Mutating a minibinder against a DsrE family protein

The target is a DsrE family protein from Sporomusaceae, possibly a single domain of it. Its site is a largely helical surface bordered by loops. Every structure and binding effect described here was computed, and none was measured.

Target sequence: MLKAVLHVDEPIKWQLTLANTENLIADVGLENVTLEIIANAAAVKIFGSTESEVASVIEKMKELSNHNVKIIACRNALRANAINEDTLPSYITVVPAGITRIIKKQSEGYSYVKP

Starting minibinder sequence: LEAQLREQIRKKRNAPDALVDGPESRAELLEILAPLQAKERAGTLTGRERRLMAMTFAALRAIAQQERDAQVELRESTARVPRLTRLVERARSQ

This is the structural model for those sequences.
């Protein structure tokens, strides 16, 4: 079982991160991975964006969440960027502290990937 | 005055710092740190665990810096209040 946490802290990194996640699933097999994508810092700005290109990124997140990829946003980052967590898609999980979760997942044997 | 330039500088200085978890995380971070420090003392710390320990320390240092910055601001605000109170009291007593 491959366990990995992917860390996104810049909005421009979303497309690369999602592509890397898809490639990992394709290479290893969905039944052989446990994956989390954790967004903090400016990366959460994607959830407050009205740009049309963001819609394709959000749709990819939905597809991955349907395949048991957990997509997580940091509450501290959402607040710092004035994004109401109640407006997030239902498949996004909010946690109080994104960096702490990344550290905790590594202590649980997850590999750390920052694309 | 170039108000637009000053506003851009203010925005950069006041941009939200969303990279840092707050003091609420200290206890969990210390729980993660303790076994790593024990492995370091025993000489069994792996390279991966050393990087995790460094990240954990960095998160704890950032929390401590937040608390120091907040205490400095509180002391400066508290000092301003008594000073202003004395000035008002002296002015009123004259």
């Amino acid at each position: 079982m491959l366990k990995a946490v992917l860390h996104v802290d810049e909005p421009i990194k979303w497309q690369l991160t999602l592509a890397n996640t898809e490639n990992l699933i394709a290479d290893v097999g969905l039944e052989n991975v446990t994956l989390e994508i954790i967004a903090n810092a400016a990366a959460v700005k994607i959830f407050g964006s009205t740009e049309s290109e963001v819609a394709s990124v959000i749709e990819k997140m939905k597809e991955l969440s349907n395949h048991n990829v957990k997509i997580i946003a940091c509450r501290n980052a959402l607040r710092a960027n004035a994004i109401n967590e109640d407006t997030l898609p239902s498949y996004i999980t909010v946690v109080p502290a994104g960096i702490t979760r990344i550290i905790k997942k590594q202590s649980e044997g997850y590999s750390y990937v920052k694309p | 005055l170039e108000a637009q330039l000053r506003e851009q500088i203010r925005k950069k200085r006041n941009a939200p710092d969303a990279l840092v978890d707050g003091p609420e995380s200290r206890a969990e971070l210390l729980e993660i740190l303790a076994p790593l420090q024990a492995k370091e003392r025993a000489g069994t710390l792996t390279g991966r665990e050393r990087r995790l320990m460094a990240m954990t320390f960095a998160a704890l240092r950032a929390i401590a810096q937040q608390e120091r910055d907040a205490q400095v601001e509180l002391r400066e605000s508290t000092a301003r209040v008594p000073r202003l109170t004395r000035l008002v009291e002296r002015a009123r007593s004259q």

The binder used two helices. From the first, L29 and I32 packed against target I103, S25 and D21 hydrogen-bonded to target T100, and E28 formed a salt bridge with target K104. From the second, L52 and M55 also covered I103, while R48 hydrogen-bonded to the backbone of target Q106 and Y110. All mutations below are in the binder, and each design was built on the current lead, initially this starting sequence.

Design 1. E24N+E28L+L29N changed three first-helix residues: E24 grazed target N76 and P96, E28 paired with K104, and L29 packed on T100 and I103. With these mutations, predicted binding was greatly diminished. No reliable pose emerged. Losing a salt bridge while making a hydrophobic contact polar could explain this, although the effects could not be separated.

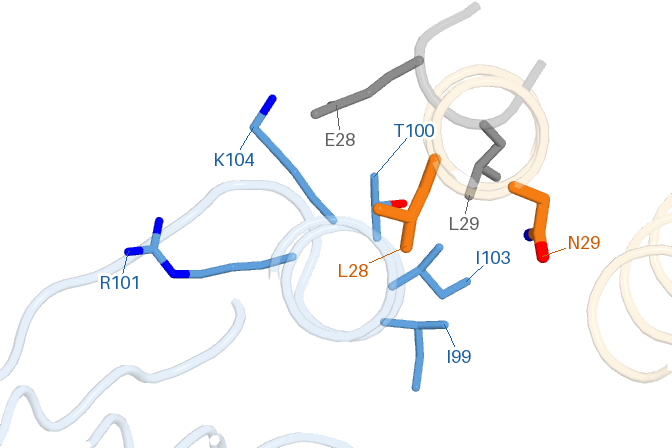
E28L and L29N, overlaid on the earlier pose near target T100, I103 and K104, with old side chains gray, new ones orange and target residues blue. The close-ups each come from a single predicted structure, whose polar contacts are dashed; the text goes by what most predictions agree on, which may be fewer bonds.

Design 2. P16K replaced a first-helix proline that only brushed target A80. The binder bearing it was predicted to stick better than the current lead, and took its place. The lysine found no steady partner, but the pose shifted: binder N14 now packed on target R79 and D21 formed a salt bridge with it, while the hydrogen bonds from S25 to T100 and from R48 to Y110 were lost. Removing the proline's backbone constraint may have let the helix settle differently.

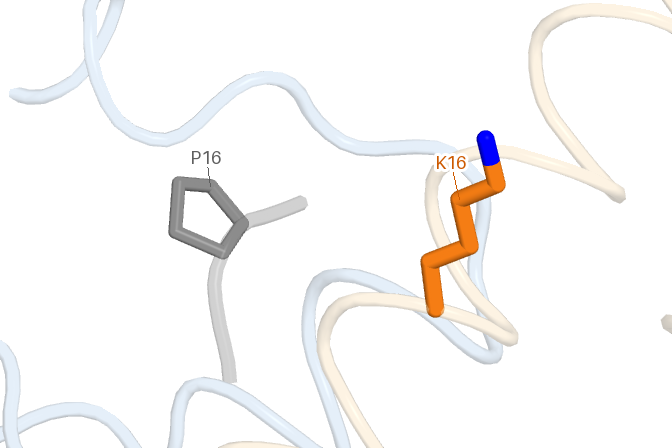
P16K, with the old binder overlaid on the new pose and no target residue near enough to draw.

Design 3. D17S shortened a first-helix residue that packed on target R79. Against the current lead, the computed advantage went to the variant by a wide margin, and D17S was carried forward. The serine hydrogen-bonded to R79. Although aspartate might seem the natural partner for arginine, it had made no salt bridge, and the small hydroxyl probably suited the available geometry better.

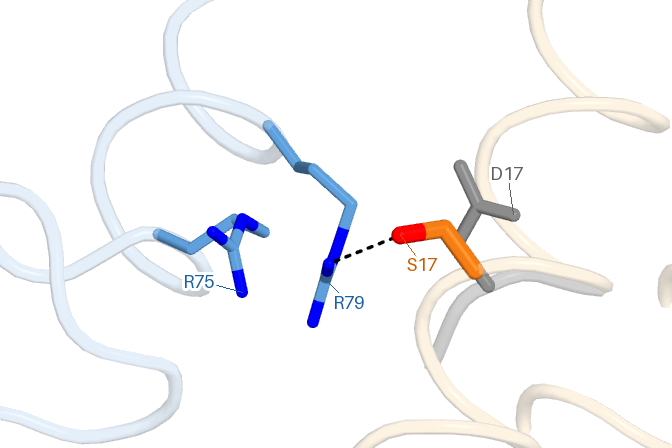
D17S beside target R75 and R79.

Design 4. L29I swapped the leucine on target T100 and I103 for its isomer. The variant's predicted affinity stayed about level with the current lead, which was retained. Isoleucine kept both contacts, though binder L52 stopped packing on target Q106. This spot apparently accepted either hydrophobic shape.

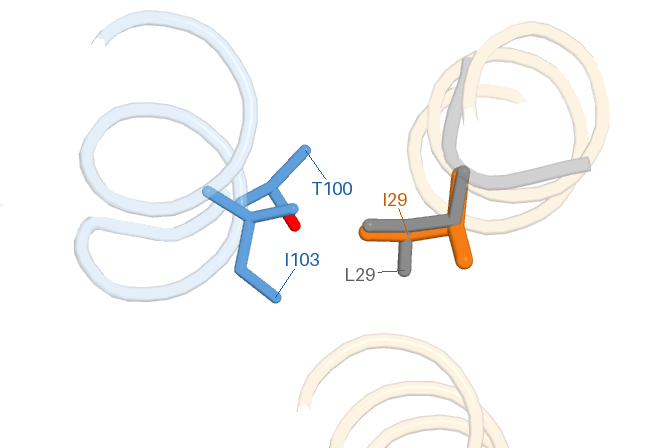
L29I beside target T100 and I103.

Design 5. N14T+A18L+L29M altered N14, which packed on target R79, A18, which grazed it, and L29, on T100 and I103. Modelled affinity was reduced, and the set was dropped. T14 and M29 kept their predecessors' partners, L18 only brushed target N76 and R79, and binder E28 lost its packing on T100. The larger side chains seemingly added little, but no single culprit could be identified.

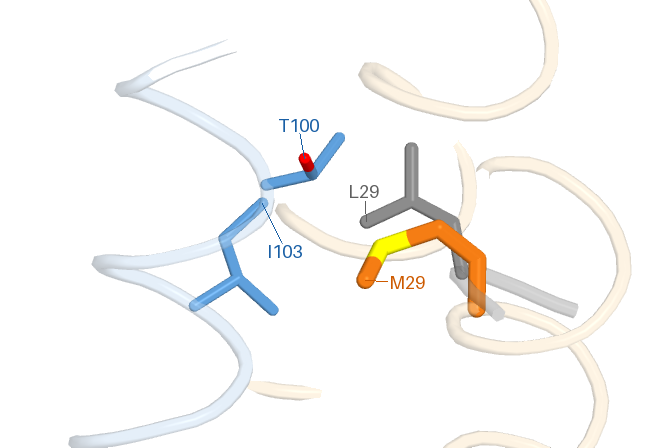
L29M beside target T100 and I103.

Design 6. S17Q+Q66E+S77T changed the serine bonded to target R79 and two second-helix residues: Q66, hydrogen-bonded to target N76, and S77, which had no steady contact. When these were modelled, the complex was destabilized, so the current lead stood. E66 kept its bond and T77 stayed uninvolved, whereas Q17 lost the bond to R79 and merely grazed R75. That loss was the likeliest cause, as glutamine places its polar group farther out than serine does.

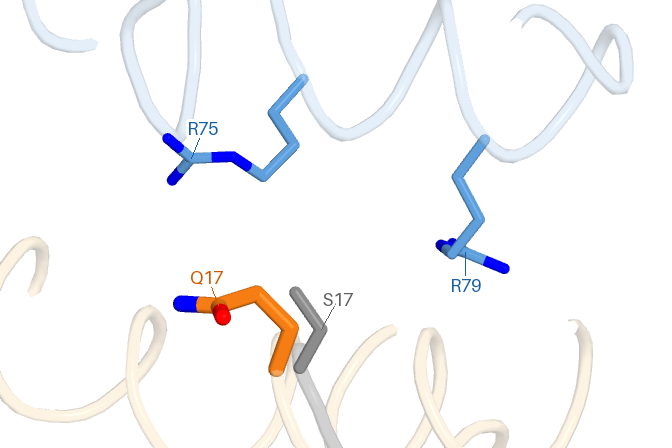
S17Q beside target R75 and R79.

Design 7. N14D+P23A+E76L changed N14, which packed on target R79, along with binder P23 and E76, neither in steady contact with the target. In their presence, predicted binding was enhanced, and all three entered the current lead. D14 still packed on R79, A23 and L76 gained no partners, and binder S25 now packed on target T100. A negative charge near the arginine could have helped, as could removing a helix proline, but neither was tested alone.

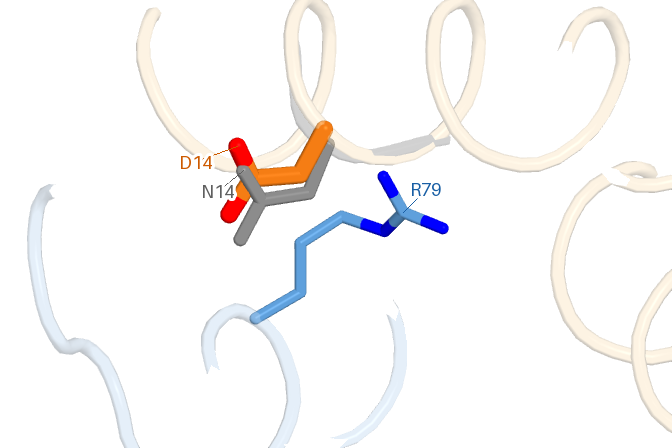
N14D beside target R79.

Design 8. V20A trimmed a first-helix residue with no steady target contact. This binder was expected to stick about as well as the current lead and was not adopted. Alanine also lacked a partner, suggesting that the valine's bulk mattered little. Binder E24 gained packing on target P96 without evident benefit.

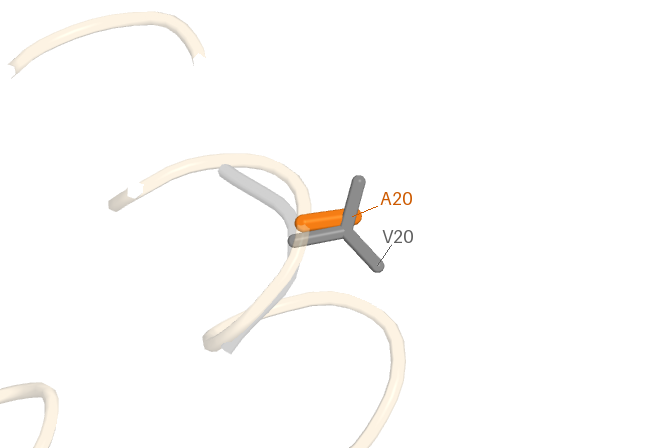
V20A, with no target residue near enough to draw.

Design 9. P35A replaced a first-helix proline that had no lasting contact with the target. The computed comparison was roughly a tie, leaving the current lead in place. Alanine made no steady contact either. Removing a proline was evidently not a general recipe for this binder.

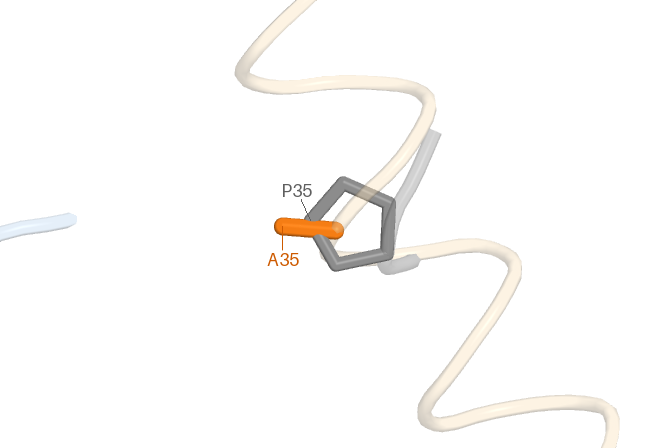
P35A, with no target residue close enough to show.

Design 10. E28H+R48T+T56S changed E28, by now packing on target T100 and K104, R48, again bonded to the backbone of both Q106 and Y110, and T56, which grazed I103. The variant's predicted affinity sank below the current lead, and it was set aside. H28 only brushed T100, T48 lost steady contact, and S56 still grazed I103. Threonine was probably too short to replace arginine, and histidine lacked glutamate's attraction to K104, so either could have contributed.

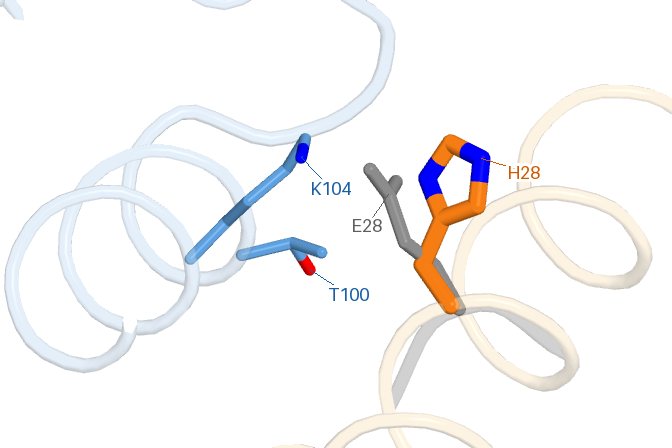
E28H beside target T100 and K104.

Design 11. R48Q+L52A+M55I changed three second-helix residues: the backbone-binding R48, L52, which packed on target I103, Q106 and S107, and M55, also on I103. Computed affinity was sharply reduced, and the mutations were discarded. I55 still packed on I103 and binder E24 picked up target P96, but Q48 and A52 had no steady partners. Losing neighboring polar and hydrophobic anchors together probably outweighed what remained.

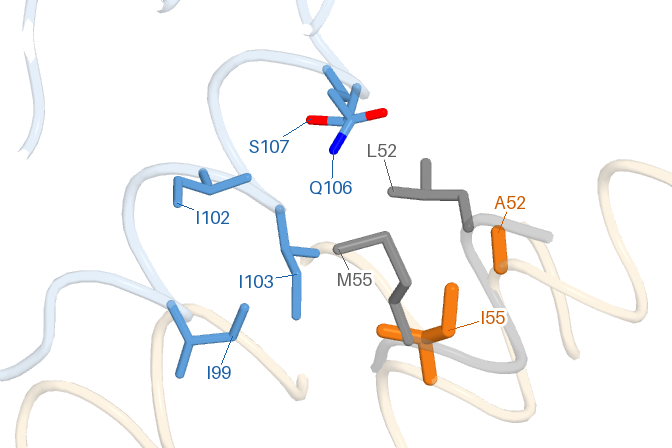
M55I and L52A near target I99, I103, Q106 and S107.

Design 12. I32L+R48E+L52F altered I32, which packed on target I103 and K104, together with R48 and L52 at their same contacts. In the model, the complex was strongly destabilized, and the current lead was kept. L32 only grazed target I103, K104 and S107, E48 lost steady contact, and F52 kept I103 and S107 but not Q106. Glutamate cannot donate arginine's hydrogen bonds, and the two hydrophobic replacements may have fitted less closely.

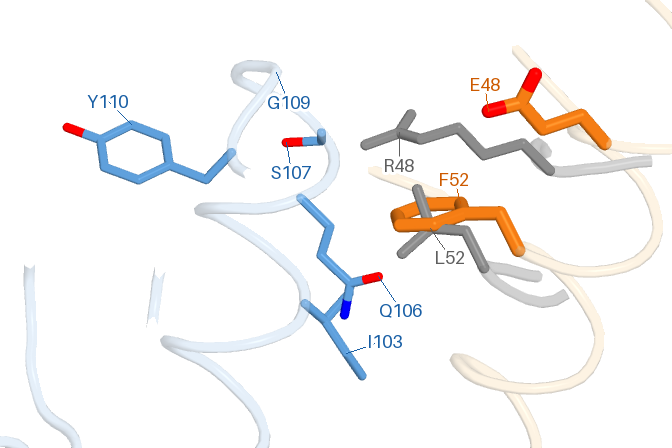
L52F and R48E near target I103, Q106, S107 and Y110.

Design 13. D14G+D21L+L52V changed D14, on target R79, D21, which formed salt bridges with R75 and R79 and packed on P96, and L52, over I103. With these present, predicted binding was severely diminished, and the design was dropped. The binder could not be placed with confidence. Removing two acids beside the arginines while shortening the leucine plausibly weakened both ends of the interface.

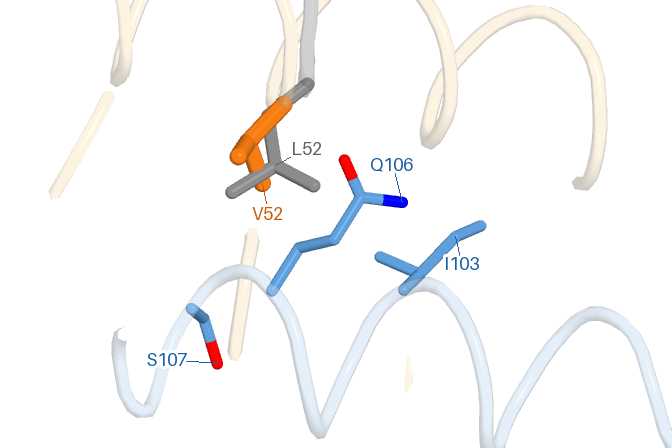
L52V near target I103, Q106 and S107.

Design 14. L52Q alone replaced the leucine lying on target I103, Q106 and S107. This binder was predicted to stick far worse than the current lead and was rejected. Glutamine hydrogen-bonded to the I103 backbone, but the packing disappeared, as did the bond from binder R48 to target Y110. This isolated position 52 as important, and suggested that one hydrogen bond could not replace well-fitted hydrophobic coverage.

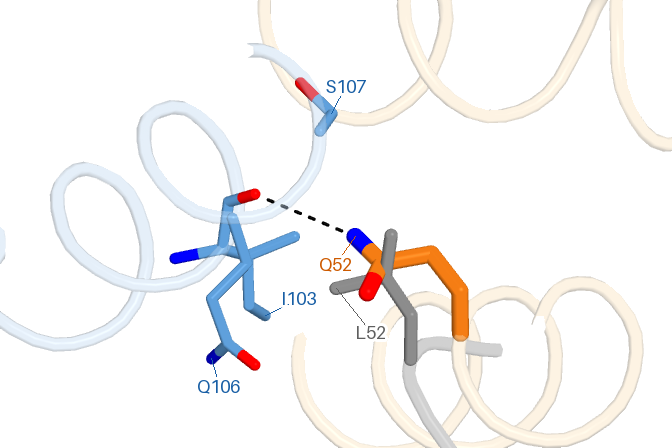
L52Q near target I103, Q106 and S107.

Design 15. S17Q+A18T+R92L changed S17, bonded to target R79, A18, which grazed it, and R92, a second-helix residue without steady contact. The predicted advantage went to the current lead, which stayed. Q17 only packed on R79, T18 took over the hydrogen bond, and L92 remained uninvolved. As in design 6, losing serine's bond accompanied the decline, hinting that the bond's geometry mattered, though S17Q was never tested alone.

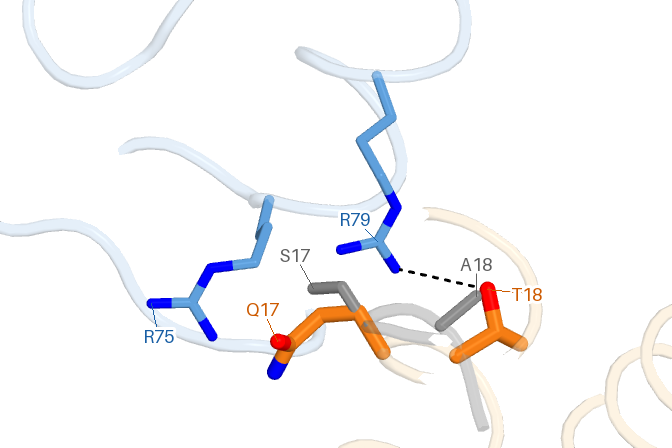
S17Q and A18T beside target R75 and R79.

Design 16. A59P replaced a second-helix alanine that packed on target I99. The variant's computed affinity fell below the current lead, and it was not kept. Proline only grazed I99 and I103. Binder L52 lost its packing on target I103 and Q106, and R48 its bond to Y110, although E24 gained contact with P96. The proline probably distorted the helix and displaced these anchors.

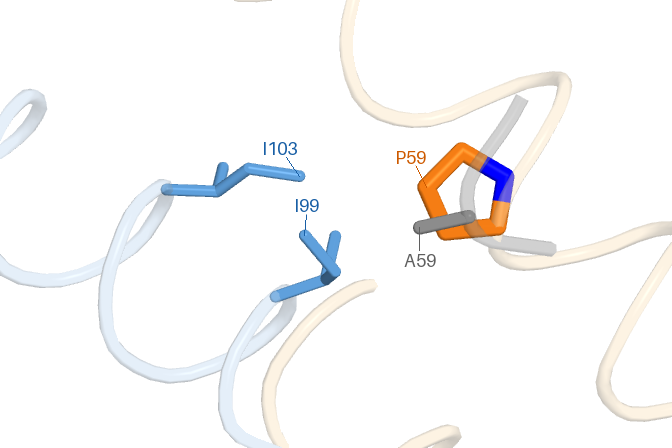
A59P near target I99 and I103.

Design 17. F57R exchanged a second-helix phenylalanine that had no steady target partner. Predicted affinity was essentially unchanged, and so was the current lead. Arginine found no partner either, which probably explained why so large a chemical change was tolerated.

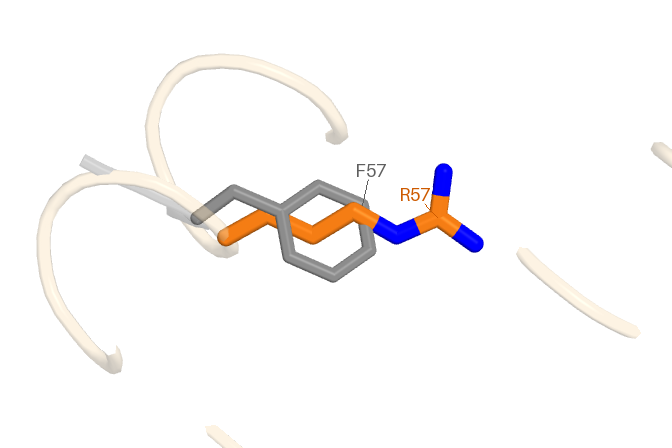
F57R, with no target residue near enough to draw.

Design 18. M55Q replaced the second-helix methionine packing on target I103. When it was modelled, the complex was about as stable as before, and the current lead remained. Glutamine kept the packing and added a hydrogen bond to target Q106. Unlike position 52, this position accepted a polar tip, perhaps because the side chain could still cover I103.

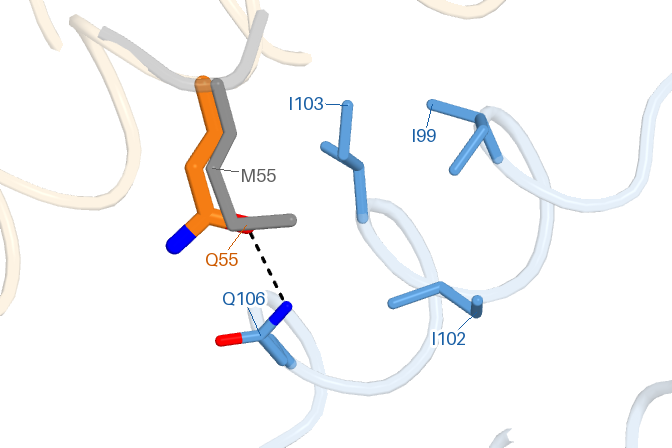
M55Q near target I99, I102, I103 and Q106.

The best design overall was design 7, carrying N14D+P16K+D17S+P23A+E76L. It had a confidently modelled interface and was predicted to bind far better than the starting sequence.

Final sequence: LEAQLREQIRKKRDAKSALVDGAESRAELLEILAPLQAKERAGTLTGRERRLMAMTFAALRAIAQQERDAQVELRLSTARVPRLTRLVERARSQ

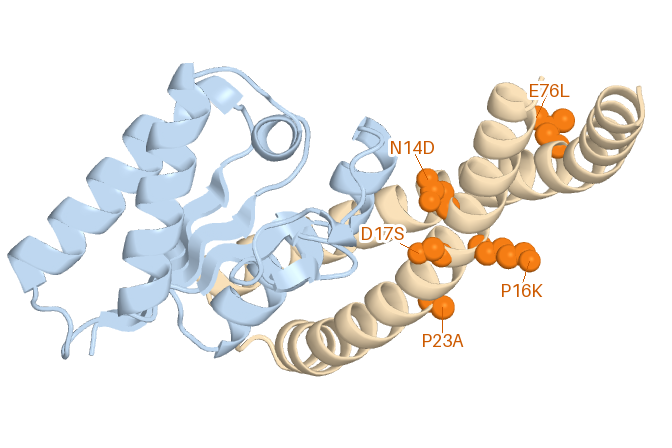
The final complex, with the target pale blue, the binder pale orange and the side chains that differ from the start as orange spheres.

The predictions favored a binder that engaged two patches. At target R75 and R79, they favored small polar and acidic side chains: binder S17 hydrogen-bonding to R79, D21 bridging both arginines, and D14 alongside. Serine over aspartate at position 17 was the clearest single gain, and replacing proline 16 also helped, apparently through the pose.

Around target I103, the predictions favored close hydrophobic packing from binder L29, I32 and especially L52, with A59 on neighboring I99. Position 29 tolerated isoleucine, and position 55 either methionine or glutamine. At the edges, binder E28 lay on target T100 and K104, Q66 bonded to N76, and R48 reached the backbone of Q106 and Y110, though these were mutated only in combinations.

The predictions argued against a polar residue at position 52 and proline at 59, and, less directly, against resizing L52, lengthening S17, or removing R48 or D21. Added contacts were not favored for their own sake, and new hydrogen bonds did not make up for lost anchors.